Biochemist: The target is a serine protease inhibitor from Agaricales, possibly one domain of it: MSLESGPYTIRNGGRAIGRAQREDRSLRPKGVFVLPPDVEPPVFDIEKLDSGNYTIKAKGAPTTQINNLVFALLIEEERAEKWQIVHIPQHGRHKYIIQANDQVNGWVAPEDPEQQILSRPLIIFPSEPPQYPPNEIFEIIPVYN

The starting design is a 76-residue minibinder: SFRYLKIIKELSRSNLKKVVKYLDIYLNSDGDGDIEEFVKDFVDIIKEMGAEVDESEFTNDEDLKEFKDEIIEKLQ

The predicted pose of the binder on its target:
Amino acid sequence: MSLESGPYTIRNGGRAIGRAQREDRSLRPKGVFVLPPDVEPPVFDIEKLDSGNYTIKAKGAPTTQINNLVFALLIEEERAEKWQIVHIPQHGRHKYIIQANDQVNGWVAPEDPEQQILSRPLIIFPSEPPQYPPNEIFEIIPVYN
Amino acid sequence: SFRYLKIIKELSRSNLKKVVKYLDIYLNSDGDGDIEEFVKDFVDIIKEMGAEVDESEFTNDEDLKEFKDEIIEKLQ
């Protein structure tokens, strides 16, 4: 089943994903990071587009890839990526990969905490169904208000 | 009295709403940073929107708050 539009938390390996707790006050793009342990998982607004792709907003700013990193755009929002969010039930109920529209790059969580989410070509292990490394698998959970 | 009336008159209603959004990003931020970096980017954006403006118009947070308040009043 495809993801519905709404608020979600995003995790990798139990680690919360989101914009940094402290950011500079400029209008420049803001990184999306693996957050420190014990941080309350921030809420992303995910909107399904007519194309079946998605916008993913962090604190109201739509996300994109710039130089193989995931950023939230505070200005020039038309440059936002239209992500493909692919359910991978072979890895669990709420498990997904997040790919750029080109289907080459996707979200990759770095090993170290407080490091920025990468957007790079995904590793896919050839099998039926395909398997993905843990650092490419995101748990996307609806937030109920 | 509107301090920033000349700038406000040169901006469309749509652009004034964007400017309020950008001002809110700065004014509601708890982060570290010098106002000068924000103002540099902010002024460039307003110029691209077609208004004449100089960085000296905005030297502290109170200038930015005043500008926001005047825009909000214009939009009402």

Where do they meet?

Structural biologist: On the target loop from Q21 to R28, together with L74, I75 and the helical E77. The binder faces them mainly with helices 2 and 3 and the loop between. All structures and binding effects here are computed, not measured.

Biochemist: Does F67M improve complementarity with the target?

Structural biologist: No, predicted binding is unchanged. Neither side chain at this helix 4 position holds a target contact. Binder D41 gains a hydrogen bond to the target's L27 backbone, to no apparent benefit, and the parent sequence stands.

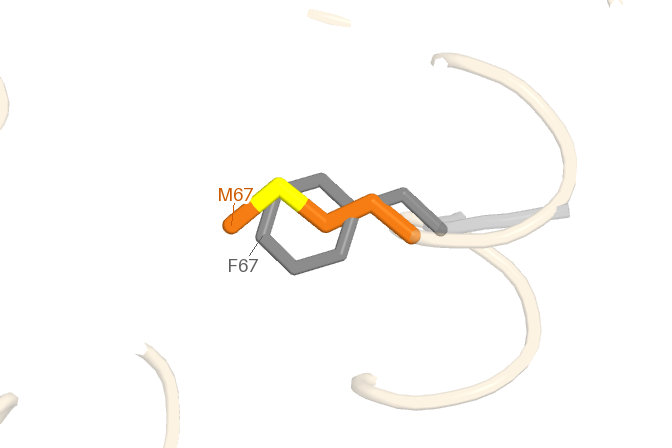
F67M, with no target residue near enough to draw; close-ups show old side chains in gray, new ones in orange and target residues in blue. In every panel, a dashed line is a polar contact in that particular model; the text goes by what most predictions agree on, which may be fewer bonds.

Biochemist: Comment on whether Y26N favours or disfavours binding.

Structural biologist: It disfavours modelled binding and is dropped. Y26, on helix 2, lies against target R25 and hydrogen-bonds to it. With asparagine, the binder cannot be placed reliably. The smaller side chain probably misses the broad surface a ring offers arginine.

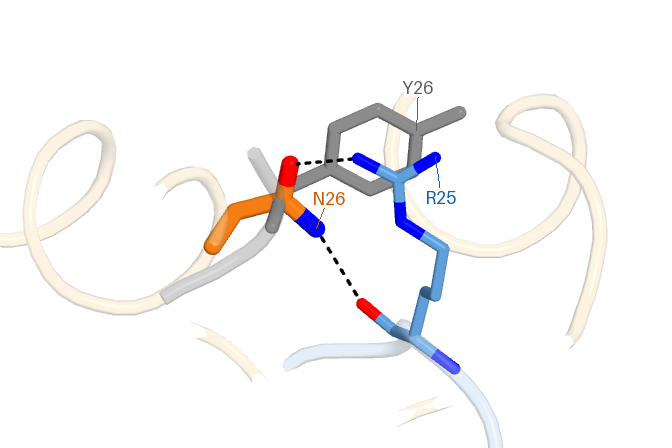
Y26N beside target R25.

Biochemist: True or false: K21E with S29A would boost affinity.

Structural biologist: False; predicted affinity stays level, so neither is kept. Reversing the charge at position 21 on helix 2 removes a salt bridge to target E77, while alanine in the loop rests on target R25 as serine does. Binder D41 also trades its bridge to target R28 for packing on target L27. Both bridges seem dispensable in this setting.

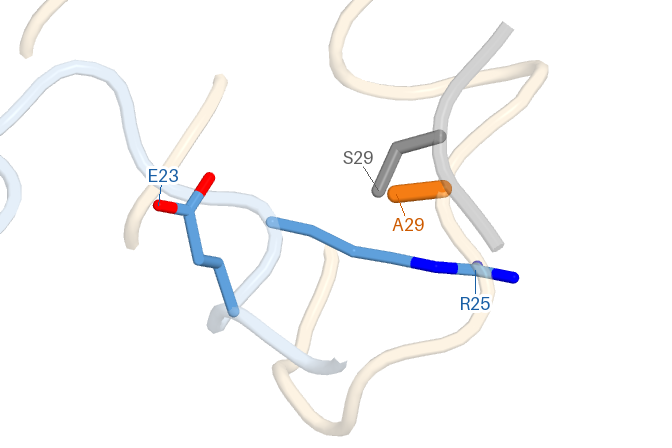
S29A with target E23 and R25.

Biochemist: Does Y22L make for a better fit?

Structural biologist: No, computed binding worsens, and tyrosine stays. From helix 2, its ring covers target L27 and I75. The leucine version has no dependable pose, suggesting that this hydrophobic patch needs the ring's reach or shape.

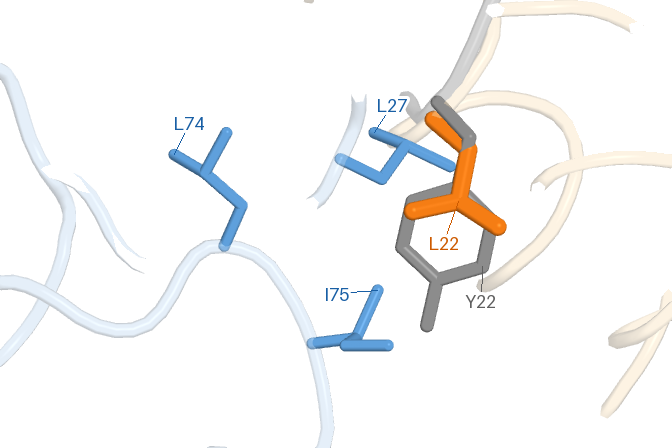
Y22L near target L27, L74 and I75.

Biochemist: Do L27S and D32Y favour or disfavour binding?

Structural biologist: Neither, by prediction, and the parent sequence remains. Binder L27, on helix 2, only grazes target R25, and serine makes no lasting contact. In the loop, Y32 gives up aspartate's salt bridge to target R22 but lies against target E23 and D24, with backbone hydrogen bonds to E23 and R25. Those gains may offset the loss.

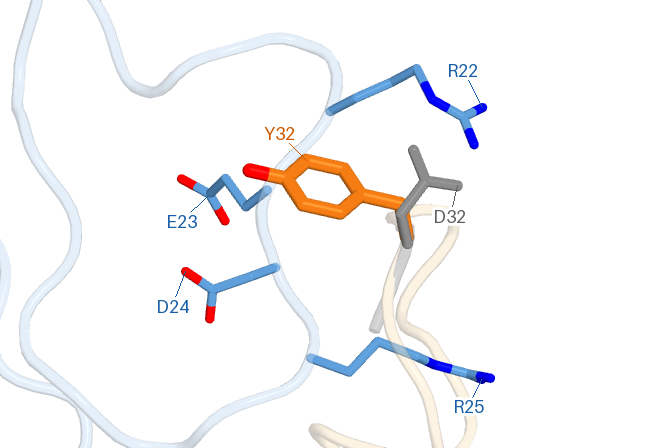
D32Y alongside target R22 through R25.

Biochemist: True or false: N15D with E37D would raise affinity.

Structural biologist: True, predicted affinity goes up, and this candidate becomes the parent sequence. Position 15, on helix 2, has no stable target contact either way. On helix 3, E37 bridges to target R28, whereas the shorter D37 merely brushes target S26. These contacts don't explain the gain, and neither replacement can take sole credit.

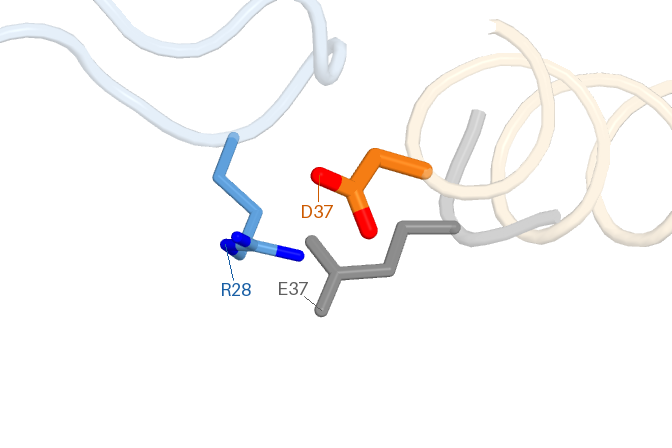
E37D near target R28.

Biochemist: Do K40E and D54E improve complementarity?

Structural biologist: No, modelled binding is unchanged, and the pair is set aside. Position 40 on helix 3 and position 54 in a loop engage the target neither before nor after.

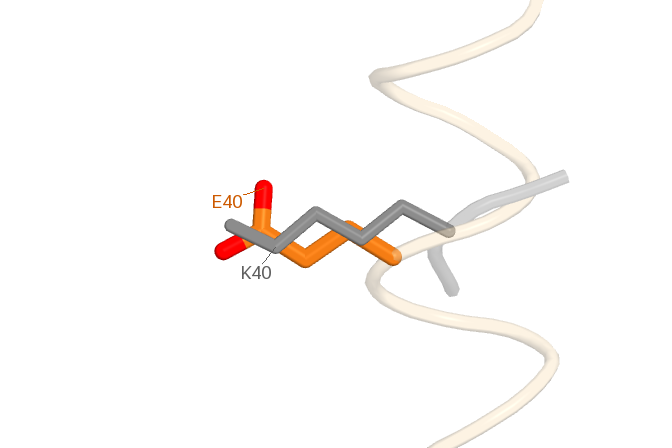
K40E, with no target residue close enough to show.

Biochemist: Comment on S29E, G33W, F38D and F42Y together.

Structural biologist: They strongly disfavour predicted binding and are discarded. In the parent's loop, S29 hydrogen-bonds to target R25 and G33 skims it. On helix 3, F38 sits against target L27, which F42 lightly touches. The candidate has no trustworthy pose. A charge beside that leucine or a bulky tryptophan in the loop could be responsible, but the effects can't be separated.

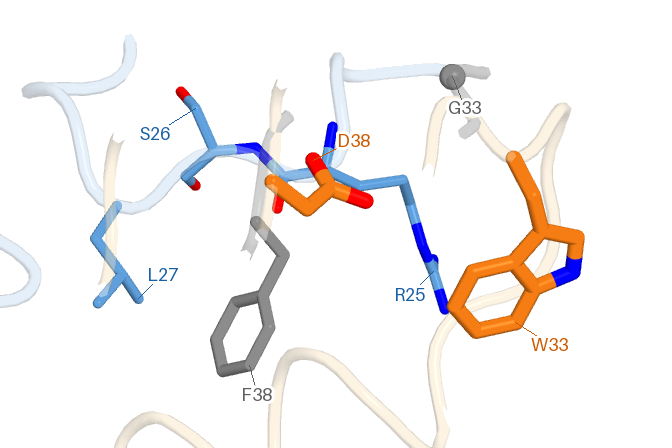
F38D and G33W with target R25, S26 and L27.

Biochemist: True or false: D32N with F38Y would boost affinity.

Structural biologist: False; computed affinity goes down, so we keep the parent sequence. Neutral N32 loses the salt bridge to target R22 and the backbone hydrogen bonds to target E23 and R25. Y38 still meets target L27. Losing the loop's grip is a plausible cause, though the added hydroxyl may matter too.

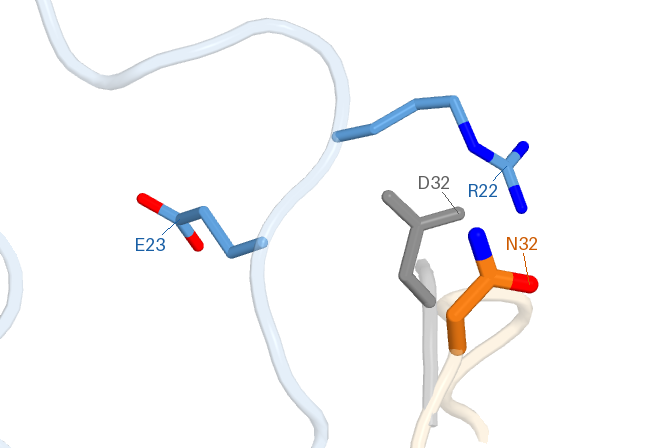
D32N near target R22 and E23.

Biochemist: Do D41N and F42A improve the fit of helix 3?

Structural biologist: No, predicted binding worsens, and both are dropped. N41 retains the hydrogen bond to the target's L27 backbone but loses the salt bridge to target R28, which binder D37 picks up. A42 no longer reaches target L27. Either the lost charge or a cavity left by the ring might be to blame.

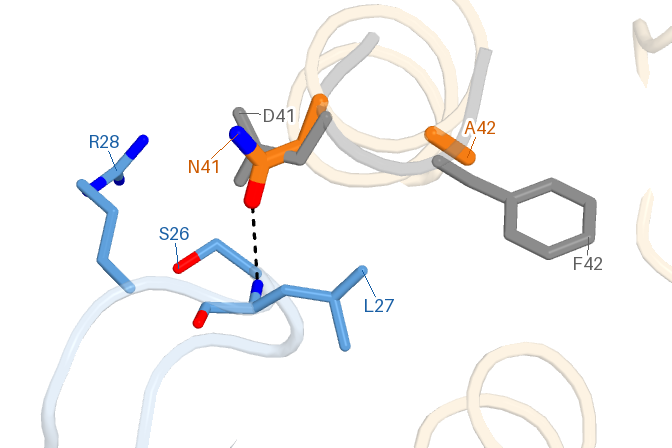
D41N and F42A with target S26, L27 and R28.

Biochemist: Do L27F, K40E, D44K and I71V favour or disfavour binding?

Structural biologist: They favour it in the model, and all carry forward. These positions, spread over helices 2, 3 and 4, have no persistent target contacts before or after. Binder D37 now settles against target S26, but that hardly explains the gain, which may be indirect.

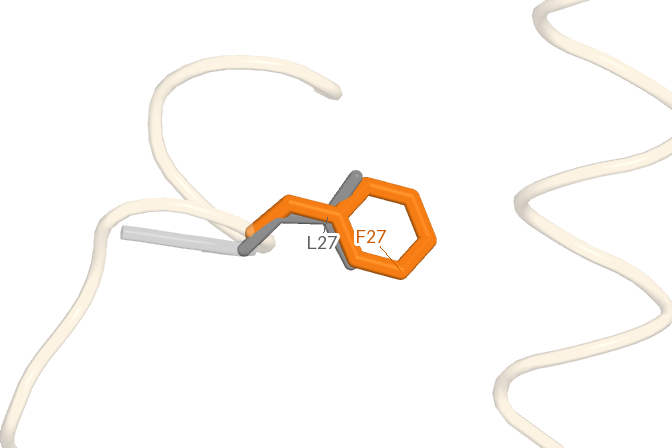
L27F, with no target residue within drawing range.

Biochemist: True or false: S29T with D34G would raise affinity.

Structural biologist: True, expected affinity rises, giving a new parent sequence. T29 exchanges serine's hydrogen bond to target R25 for packing on target E23 and R25, while G34 stays at the fringe. Binder D30 and G33 gain backbone hydrogen bonds to E23 and R25, respectively. Binder D37 shifts from target S26 to R28, and binder D41 releases target L27. Threonine's methyl and glycine's flexibility may together help the loops align.

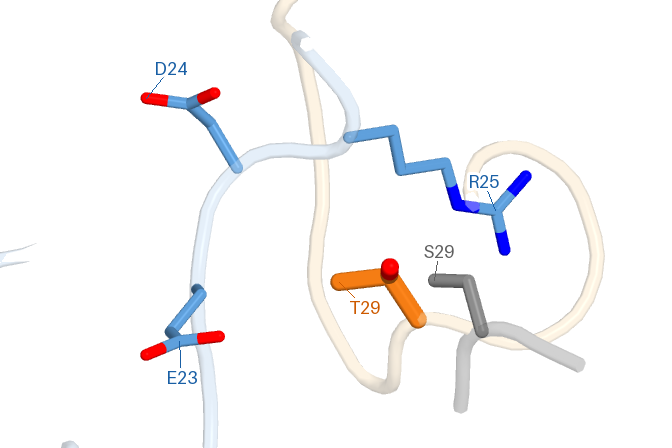
S29T with target E23, D24 and R25.

Biochemist: Does G33D improve complementarity?

Structural biologist: No, predicted binding is unchanged, so glycine stays. Both residues hydrogen-bond to target R25 backbone to backbone, which needs no particular side chain. Binder Y26 gains a hydrogen bond to R25 without evident benefit.

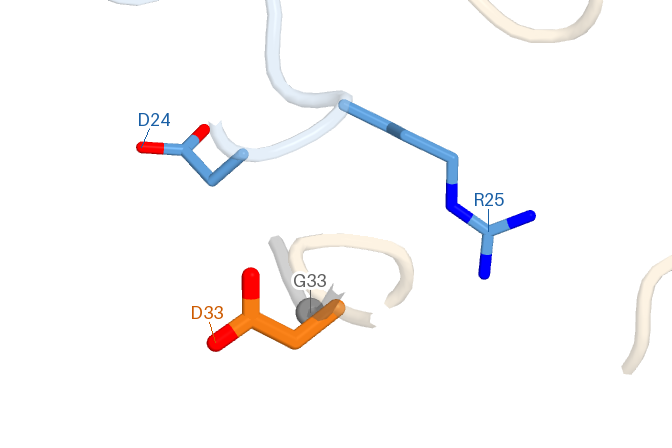
G33D beside target D24 and R25.

Biochemist: Comment on Y22L, Y26L, F38Q and D41E together.

Structural biologist: They sharply disfavour modelled binding and are not retained. In the parent, Y22 covers target L27 and I75, Y26 lies on R25, F38 meets S26 and L27, and D41 touches I75 and bridges to R28. Afterwards the binder's placement is uncertain. Y22L is harmful alone, and removing further rings probably compounds that.

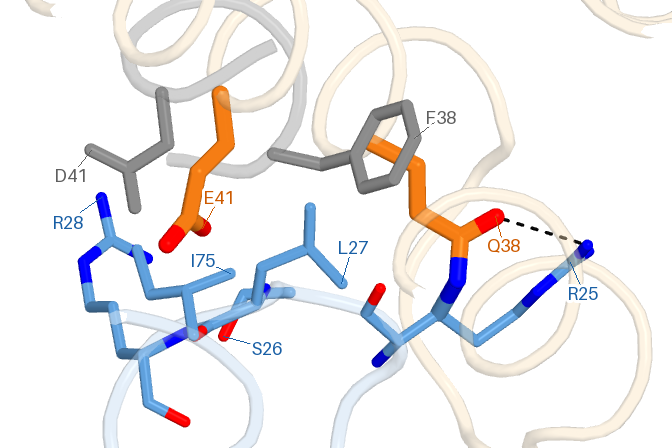
D41E and F38Q with target R25 through R28 and I75.

Biochemist: True or false: Y26F would boost affinity.

Structural biologist: True, predicted affinity goes up, and F26 joins the parent sequence. Phenylalanine preserves the packing on target R25, and binder G33 gains another hydrogen bond to that arginine. Given the asparagine result, the ring seems to be what matters, with the hydroxyl unnecessary or even in the way.

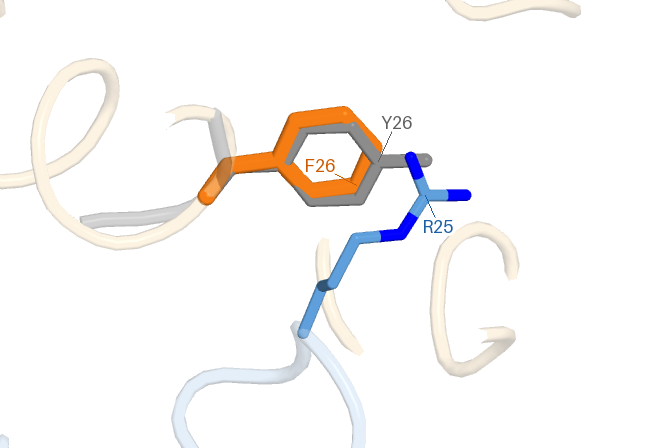
Y26F against target R25.

Biochemist: Do F26W and D32Q improve the fit?

Structural biologist: No, computed binding worsens greatly, and the parent sequence stands. W26 still lies on target R25 and adds a hydrogen bond, but binder G33 loses the one it has just gained. Neutral Q32 forfeits the salt bridge to target R22. An oversized ring, the missing charge or both could account for it.

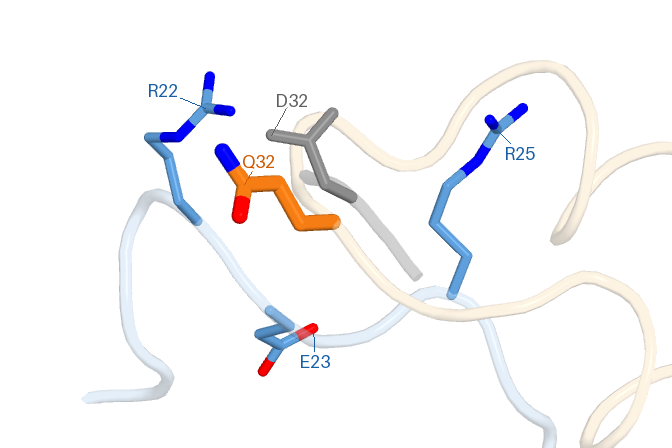
D32Q near target R22, E23 and R25.

Biochemist: Do I25R and D37R favour or disfavour binding?

Structural biologist: Neither, as modelled, so they are left out. On helix 2, R25 keeps isoleucine's contact with target L27, adds packing on L74, hydrogen-bonds to the G60 and L74 backbones and bridges to E77. But binder R37 replaces a salt bridge to target R28 with a nearby like charge, and binder F38 leaves target S26. Gains and losses may cancel.

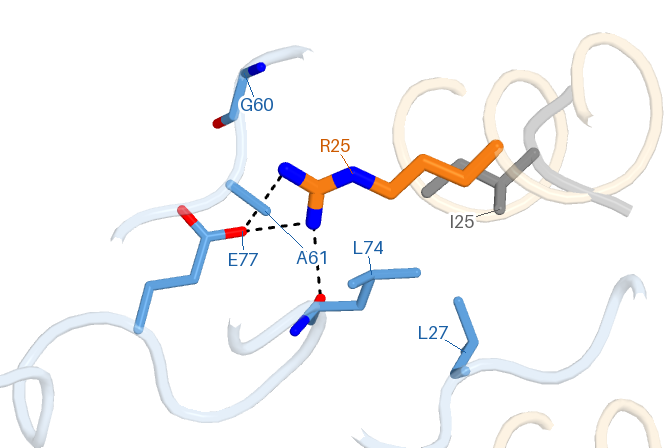
I25R with target L27, G60, A61, L74 and E77.

Biochemist: True or false: D30E with I35D would raise affinity.

Structural biologist: False; predicted affinity stays level, and neither is adopted. In the loop, E30 keeps its backbone bond to target E23 but loses the bridge to target R22. On helix 3, D35 bridges to target R25, which isoleucine scarcely reaches. Binder G33 also loses a hydrogen bond to R25, and binder F38 its contact with target S26. It looks like an even trade.

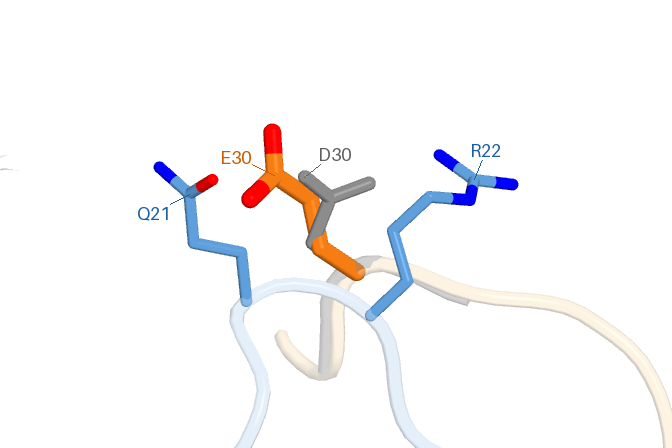
D30E near target Q21 and R22.

Biochemist: Which design comes out best overall?

Structural biologist: The one carrying N15D, Y26F, L27F, S29T, D34G, E37D, K40E, D44K and I71V. It is predicted to bind far better than the start, with a confidently modelled interface: SFRYLKIIKELSRSDLKKVVKYLDIFFNTDGDGGIEDFVEDFVKIIKEMGAEVDESEFTNDEDLKEFKDEVIEKLQ

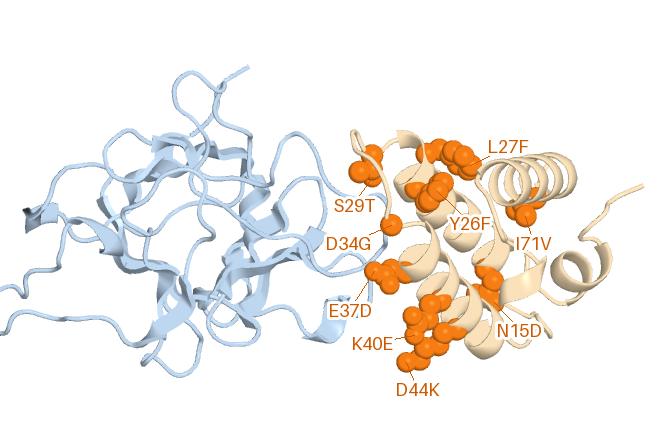
The final complex, with the target pale blue, the binder pale orange and side chains differing from the start as orange spheres.

Biochemist: What does this target want from a binder?

Structural biologist: The predictions favour hydrophobic cover for target L27 and I75, supplied by binder Y22, I25, F38 and I45, and a phenylalanine at binder position 26 against target R25. They favour a loop with T29 and G34 that lets D30 and G33 pair with the target backbone.

Acidic binder residues meet the target's arginines: D30 and D32 at R22, D61 at R25, and D37, E40 and D41 at R28. Binder K21 pairs with target E77, though that bridge appears less important.

The predictions argue against losing the rings at binder positions 22 and 26. With less certainty, because the replacements come in groups, they also discourage tryptophan at 26, polar residues at 38 and neutral amides at 32 or 41. Extra contacts alone do not guarantee better predicted binding.